# Side-chain swaps in a minibinder against a Pseudonocardia cupin domain

The target was a cupin domain from Pseudonocardia, possibly one part of a larger protein. Its site lay mostly on β-strands, which presented aromatic and aliphatic side chains, several arginines and backbone groups available for hydrogen bonding.

Target sequence: MDGQAASSSFHSRSITVAPGEDRPHDEDEWQGALIVVEAGEIELRCKAGGRRTFRTGAVLWFTGLDLASVHNPGTEPAVFRGITRG

Starting 92-residue minibinder: NPDHMVLNPEQLEEYFPALKGFKPDQGDEILDAIADLASKVGKGADTFIIDLIAQPDGSLLAIFNIIRNGVPSKKYLHAWKDAKGRLRLRVR

Co-folded model of the target and the binder:
């Protein structure tokens, strides 16, 4: 059987985070996505208070994380992109 | 429209350069395996970073760097081609 998986494509969706913006994380929003930091930098802010910054080129996984928000600590727009199997 | 783009193999290699040297269907299988493993090991993590490294021997090493409750841990997925060019995957 030639299931859809044999010909499935990858899809991407991007978000721009303005300088200083703190974007609340919604667990359902990025379900199953490989996250790539495409431009600038983003700071992941954990619900427990931890913070860590990632620059362009970083590959991340948001599904299942104890993540409170995604913040742009820089002075330029930051872009991250979720890549999923369609 | 521009928020949801279908990616071709060339575009996937732009985001994941370590896929160079694998056929398109092999690259897809590697990314599927990465996502599958990430879903299993990332639950409840504080942060989760995936390093995709092209090895000198032509293989790909995915390093899953996980911090959970402040405690770091790692998982590895190794992708290579056997003598017949077939994709092999191993988790450790």
């Amino acid at each position: 059987m030639d299931g859809q998986a044999a010909s499935s494509s990858f899809h991407s969706r991007s978000i721009t985070v303005a300088p200083g913006e703190d974007r609340p994380h919604d667990e359902d929003e990025w379900q199953g996505a490989l996250i790539v930091v495409e431009a600038g930098e983003i700071e992941l802010r954990c619900k427990a208070g931890g913070r860590r910054t990632f620059r362009t080129g970083a590959v991340l996984w948001f599904t299942g994380l104890d993540l409170a928000s995604v913040h742009n600590p820089g002075t330029e727009p930051a872009v991250f992109r979720g890549i999923t199997r369609g | 429209n521009p928020d949801h783009m279908v990616l071709n193999p060339e575009q996937l290699e732009e985001y994941f350069p370590a896929l160079k040297g694998f056929k398109p269907d092999q690259g897809d299988e590697i990314l599927d395996a990465i996502a599958d493993l990430a879903s299993k090991v990332g639950k409840g993590a504080d942060t989760f970073i995936i390093d995709l490294i092209a090895q000198p021997d032509g293989s790909l090493l995915a390093i899953f760097n996980i911090i959970r409750n402040g405690v770091p841990s790692k998982k590895y997925l190794h992708a290579w081609k056997d003598a017949k060019g077939r994709l092999r995957l191993r988790v450790r």

All structures, and every verdict on whether a swap strengthened, weakened or maintained binding, were computed rather than measured. Each variant was made from and compared with the baseline, the best design up to that point.

## Gly44→Arg

Binder Gly44, in a loop, formed a backbone hydrogen bond with target Gly64. Swapping it for arginine left predicted binding essentially unchanged, and the baseline was kept. Arg44 lost the bond and only grazed Gly64, suggesting that this link was dispensable on its own.

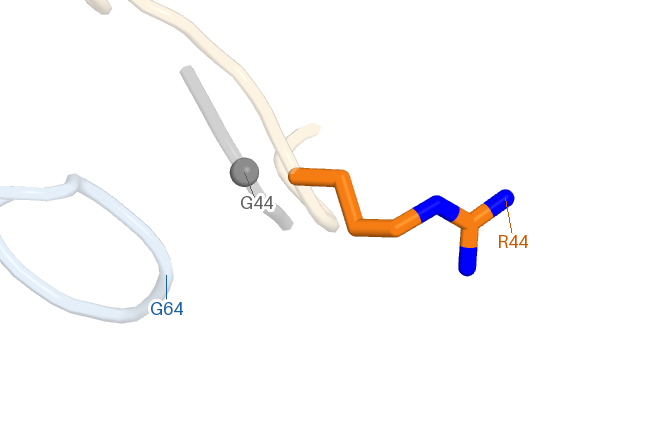
Gly44→Arg beside target Gly64, with the old side chain in gray, the new one in orange and the target in blue. Only one of the repeated predictions is pictured each time, with dashes for its possible hydrogen bonds; some don't hold up in repeat predictions, and the text doesn't count them.

## Val6→Tyr

Tyrosine replaced binder Val6, a loop residue in marginal contact with target Ser9, Phe10 and His11. Predicted affinity held steady, and the swap was not retained. Tyr6 packed against Ser9 and His11, and binder His4 also reached His11, but the added contact apparently contributed little.

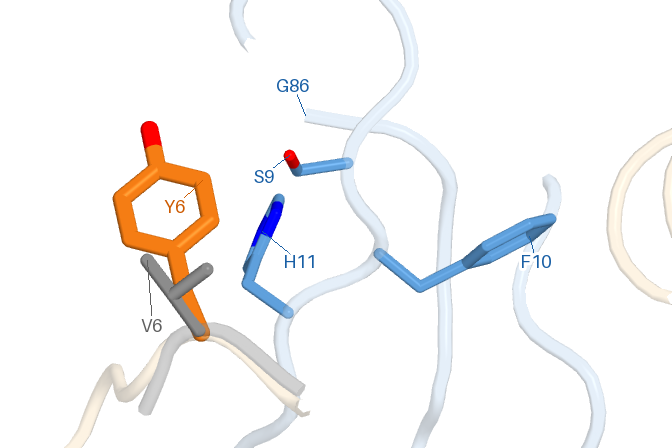
Val6→Tyr with target Ser9, Phe10 and His11.

## Lys43→Thr

Binder Lys43, which brushed target Gly64 from a loop, became threonine. The swap was computed to be neutral and was set aside. Thr43 made equally little contact, so neither the length nor the charge of lysine seemed important here.

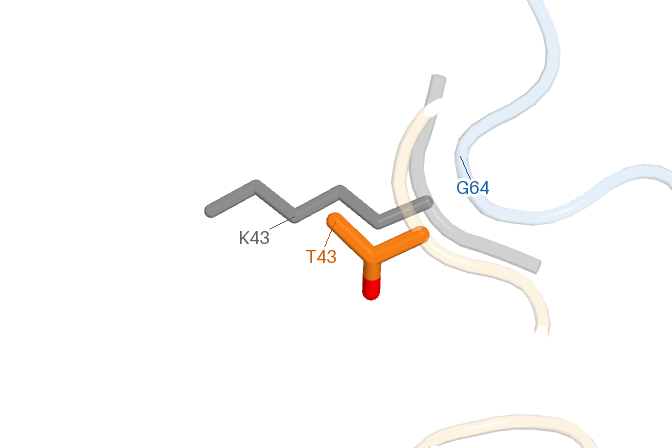
Lys43→Thr near target Gly64.

## Ala38→Asp

Ala38, in the binder's second helix, rested against target Trp61 and was swapped for aspartate. Predicted binding was greatly reduced, and alanine stayed. The variant could not be placed reliably on the target. A larger, charged group was probably hard to accommodate where a methyl had met the indole ring.

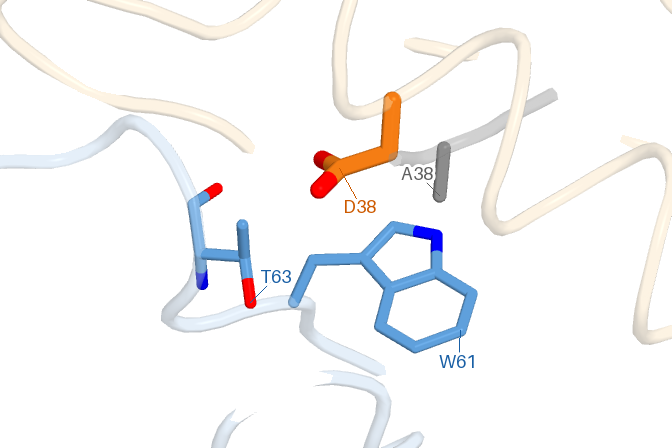
Ala38→Asp with target Trp61 and Thr63.

## Ile50→Lys

Lysine was introduced at Ile50, in the binder's first strand, which both packed against target Val59 and shared a backbone hydrogen bond with it. The modelled interface deteriorated sharply, and the swap was rejected. Lys50 scarcely reached Val59, and the backbone bond between binder Phe48 and target Trp61 also disappeared. Putting a charge in this nonpolar contact may have loosened the pairing along the strand.

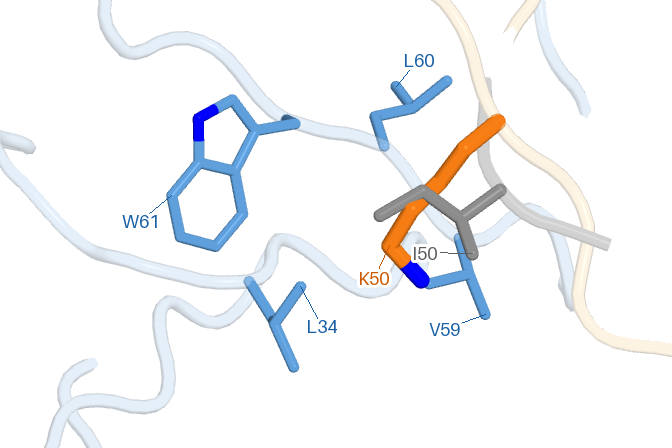
Ile50→Lys with target Leu34, Val59, Leu60 and Trp61.

## Leu31→Glu

Binder Leu31, a second-helix residue lying against target Phe10, was changed to glutamate. The variant was a far poorer predicted binder and was dropped. No dependable binding arrangement emerged, plausibly because a carboxylate pressed against a phenyl ring gives up water without gaining a polar partner.

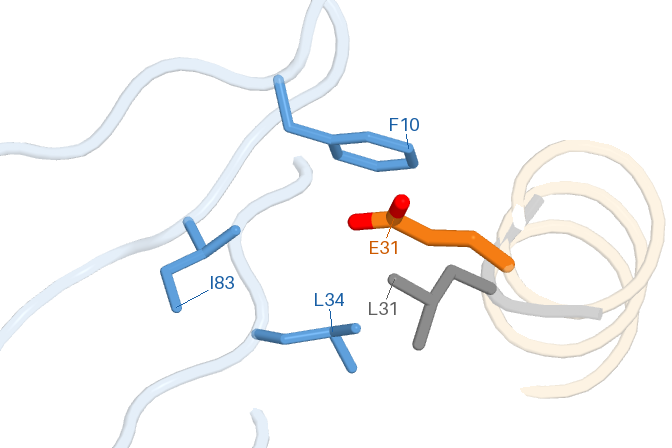
Leu31→Glu, superimposed on the baseline pose, with target Phe10, Leu34 and Ile83.

## Phe16→Tyr

From a binder loop, Phe16 contacted target Leu34, Val36, Val59 and Ile83. Predicted affinity fell when it became tyrosine, so phenylalanine was kept. Tyr16 still packed against Val59 and Ile83 and hydrogen-bonded to the Leu34 backbone, but packing with Leu34 and Val36 was lost, as was the backbone bond from binder Phe48 to target Trp61. Satisfying the hydroxyl may have shifted the ring within this hydrophobic patch.

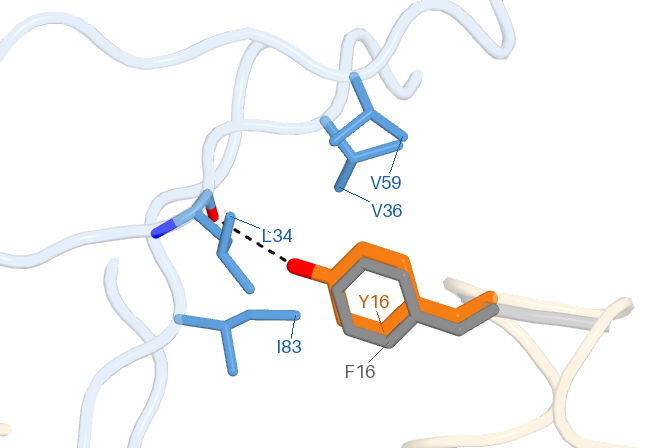
Phe16→Tyr among target Leu34, Val36, Val59 and Ile83.

## Ala38→Tyr

Tyrosine was placed at binder Ala38, where the helix met target Trp61. This was computed to be highly unfavorable, and the baseline stood. The complex had no well-defined geometry. Although aromatic rings can stack, the space beside Trp61 was probably too tight for another one.

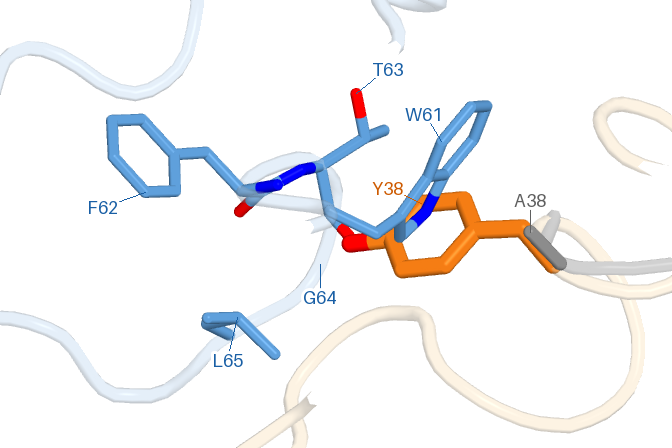
Ala38→Tyr, overlaid on the baseline pose, with target residues Trp61 through Leu65.

## Phe48→Leu

Phe48, in the binder's first strand, packed against target Trp61 and made a backbone hydrogen bond with it. With leucine in its place, predicted binding was greatly improved, and this variant became the baseline. Leu48 preserved both interactions, and binder Ser39 now also contacted Trp61. The smaller side chain may have let the second helix settle closer around the tryptophan.

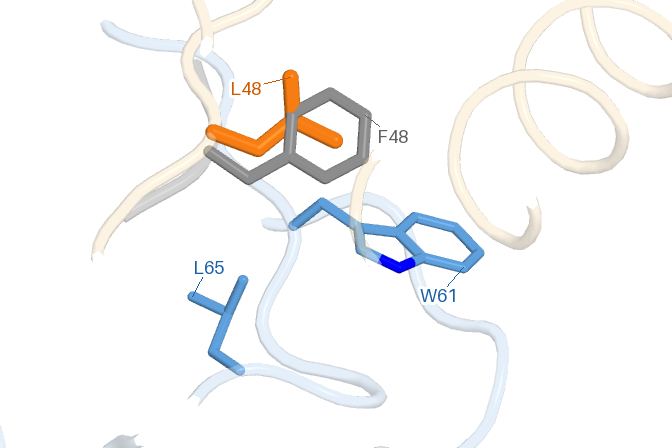
Phe48→Leu with target Trp61 and Leu65.

## Phe16→Leu

The same swap was made at binder Phe16, whose ring spanned target Leu34, Val36, Val59 and Ile83. Predicted affinity fell steeply, and the variant was discarded. Leu16 retained only the Ile83 contact, and binder Ser39 no longer packed against target Trp61. Leucine was apparently too small to cover the patch, despite being hydrophobic.

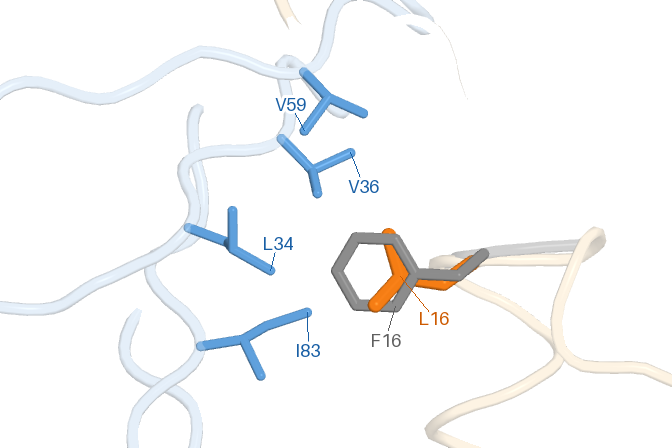
Phe16→Leu among target Leu34, Val36, Val59 and Ile83.

## Ala35→Val

Binder Ala35, another second-helix contact of target Trp61, was enlarged to valine. Predicted binding was about the same, and the baseline kept alanine. Val35 touched target Leu34 as well as Trp61, suggesting that there was room for a small branched group but little to gain from it.

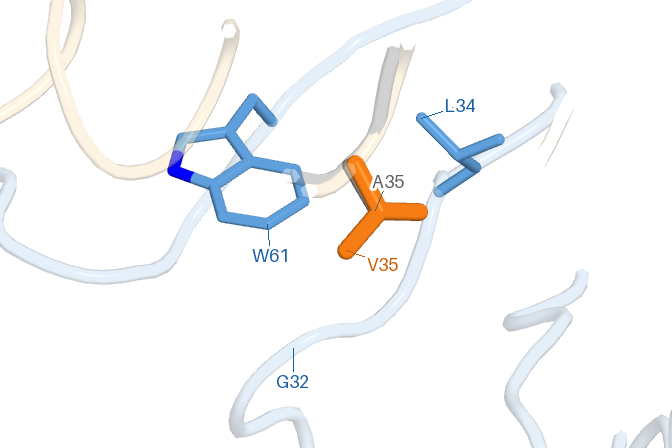
Ala35→Val with target Gly32, Leu34 and Trp61.

## Ala38→Phe

Phenylalanine replaced binder Ala38 opposite target Trp61. The result was a much poorer predicted binder, which was not carried forward. Phe38 packed against target Leu34 and Trp61, but binder Ser39 lost its Trp61 contact, and binder Gly44 and Ala45 lost their backbone bonds to target Gly64 and Asp66, respectively. The ring probably wedged the neighboring surfaces apart, implying that bulk was a problem even without a polar group.

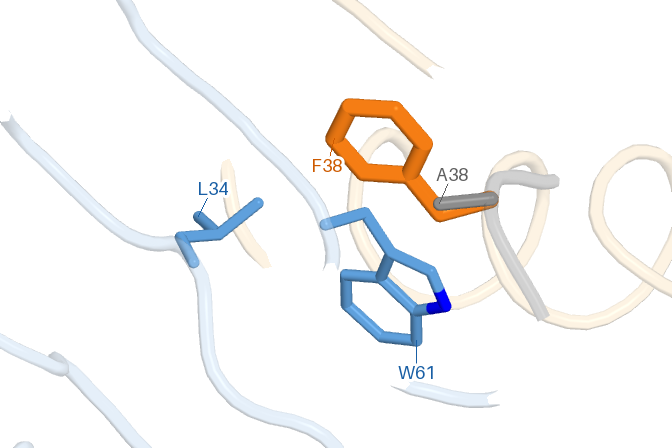
Ala38→Phe with target Leu34 and Trp61.

## Asp28→Leu

Asp28, in the binder's second helix, lay against target Phe10 and was swapped for leucine. The modelled interface deteriorated severely, so aspartate remained. Leu28 still packed against Phe10, and the local contact therefore did not explain the result. Elsewhere, binder Leu7 lost contact with target His11, binder Tyr15 its hydrogen bond to target Arg81, and binder Ala45 its backbone bond to target Asp66. These scattered losses may reflect a shift of the whole binder.

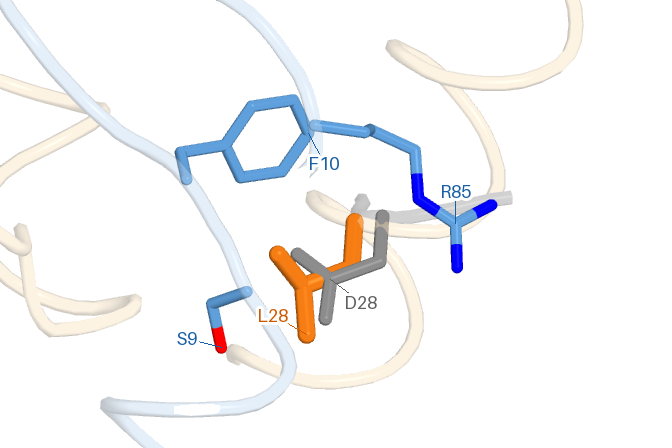
Asp28→Leu with target Ser9, Phe10 and Arg85.

## Ala38→Glu

Binder Ala38, with its methyl against target Trp61, was changed to glutamate. Predicted binding was drastically reduced, and the swap was rejected. The binder's position on the target became uncertain. As with aspartate, tyrosine and phenylalanine, the likely cause was lack of room, perhaps compounded here by burial of a charge.

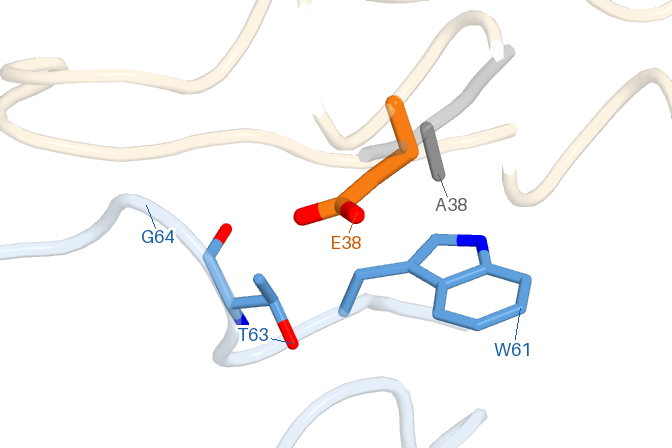
Ala38→Glu with target Trp61, Thr63 and Gly64.

## Ser39→Val

Valine was substituted for binder Ser39, which touched target Trp61 from the second helix. The variant was a comparable predicted binder and did not displace the baseline. Val39 maintained the contact, while binder Ile50 stopped packing against target Val59. The serine hydroxyl thus seemed unnecessary.

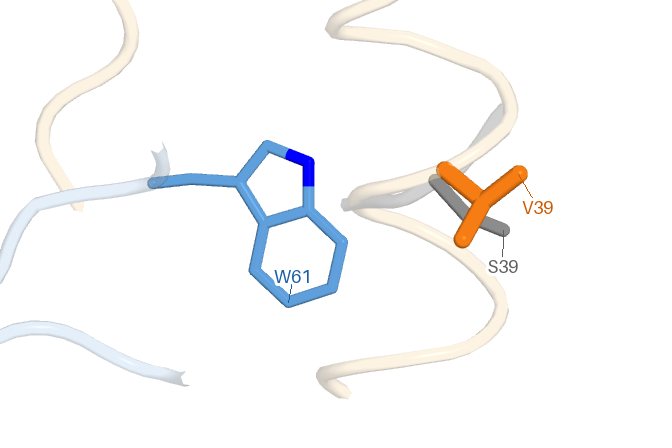
Ser39→Val beside target Trp61.

## Ile49→Gln

Binder Ile49, in the first strand, packed against target Phe54 and Leu60 and was swapped for glutamine. Predicted affinity rose, and the variant was adopted as the baseline. Gln49 kept both contacts, and new packing appeared between binder Asp46 and target Cys46, binder Thr47 and target Leu44, and binder Ile67 and target Arg52. Glutamine can pack through its methylenes, and removing the β-branch may have let the binder's strands lie closer to the target.

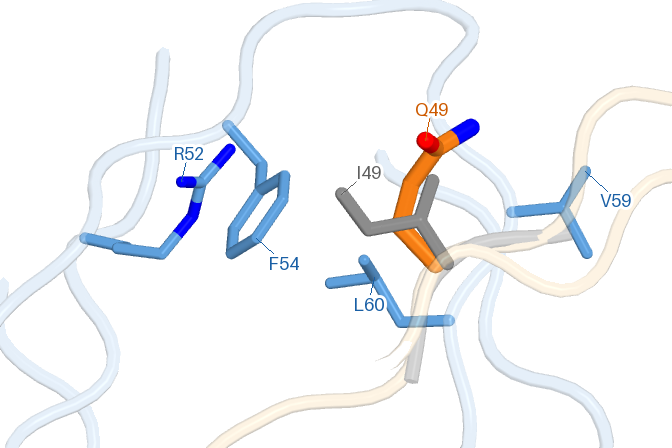
Ile49→Gln with target Arg52, Phe54, Val59 and Leu60.

## Gly44→Asn

Asparagine replaced binder Gly44, the loop residue bonded to the backbone of target Gly64. The modelled interface neither improved nor deteriorated appreciably, and glycine was retained. Asn44 preserved the hydrogen bond, so the loop did not appear to require glycine's flexibility.

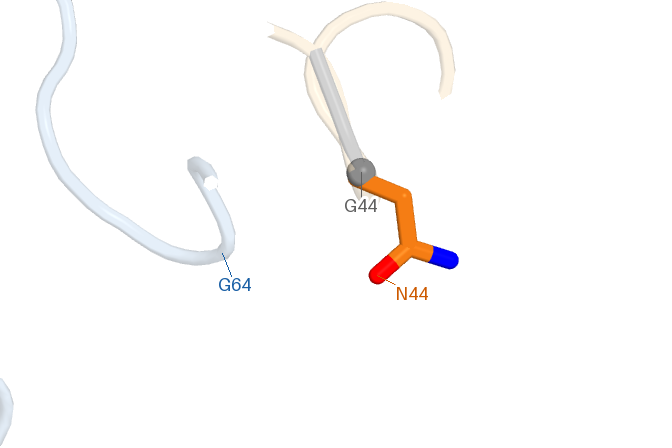
Gly44→Asn beside target Gly64.

## His4→Asp

His4, in the binder's N-terminal loop, leaned on target Arg13 and was changed to aspartate. Predicted binding was effectively unchanged, leaving the baseline in place. Asp4 only skimmed target His11, Ser12 and Arg13, forming no salt bridge despite its complementary charge. This position was probably peripheral.

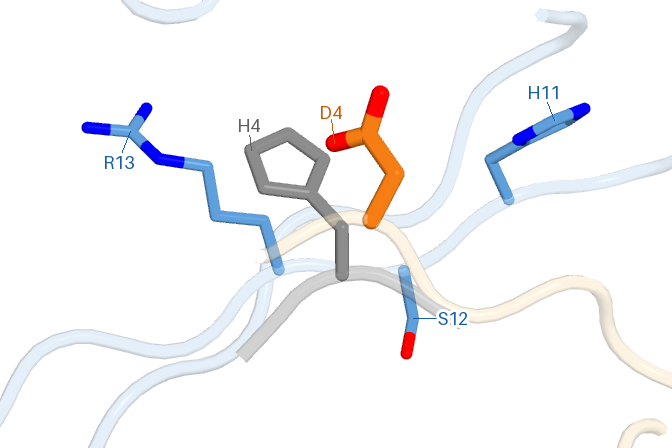
His4→Asp with target His11, Ser12 and Arg13.

## Tyr15→Val

Tyr15, in the binder's first helix, hydrogen-bonded to target Arg81 and packed against both it and target Ile83. A swap to valine was computed to be roughly neutral and was not adopted. Val15 gave up Arg81 and contacted target Val36 and Ile83, while binder Asp3 gained a backbone bond with target Ser14. The gains may have offset the loss.

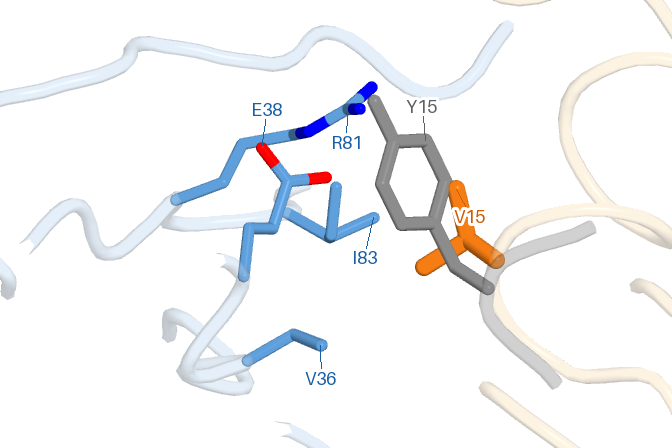
Tyr15→Val with target Val36, Glu38, Arg81 and Ile83.

## Phe48→Leu + Ile49→Gln

The best design overall carried Phe48→Leu + Ile49→Gln. It was a far better predicted binder than the starting design, and its interface was modelled with confidence.

Final sequence: NPDHMVLNPEQLEEYFPALKGFKPDQGDEILDAIADLASKVGKGADTLQIDLIAQPDGSLLAIFNIIRNGVPSKKYLHAWKDAKGRLRLRVR

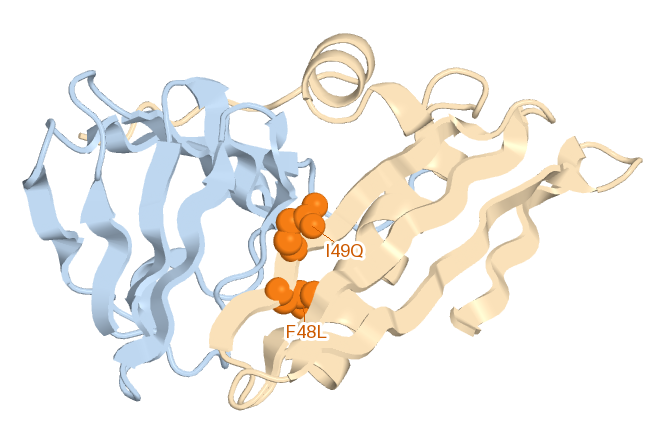
The final complex, with the target in pale blue, the binder in pale orange and the side chains from Phe48→Leu + Ile49→Gln as orange spheres.

## What the predictions favored for this target

The predictions favored backbone pairing supported by closely fitted hydrophobic packing. Binder Met5 and Leu7 paired with target Ser12 and Phe10, and binder Leu48 and Ile50 with target Trp61 and Val59. Binder Asp32 added a salt bridge to target Arg85, although no swap tested its value.

Around target Trp61, modest size was preferred. Leucine did much better than phenylalanine at binder position 48, and alanine far surpassed every acidic or aromatic replacement at 38, while positions 35 and 39 tolerated valine. At binder position 49, glutamine was favored over isoleucine against target Phe54 and Leu60. The broader patch of target Leu34, Val36, Val59 and Ile83 was best covered by phenylalanine at binder position 16. Binder positions 4, 6, 15, 43 and 44 accepted the swaps tried without benefit.

The changes to avoid, on these predictions, were added bulk at binder position 38, a charge in place of binder Leu31 or Ile50, a smaller or hydroxylated side chain in place of binder Phe16, and leucine in place of binder Asp28.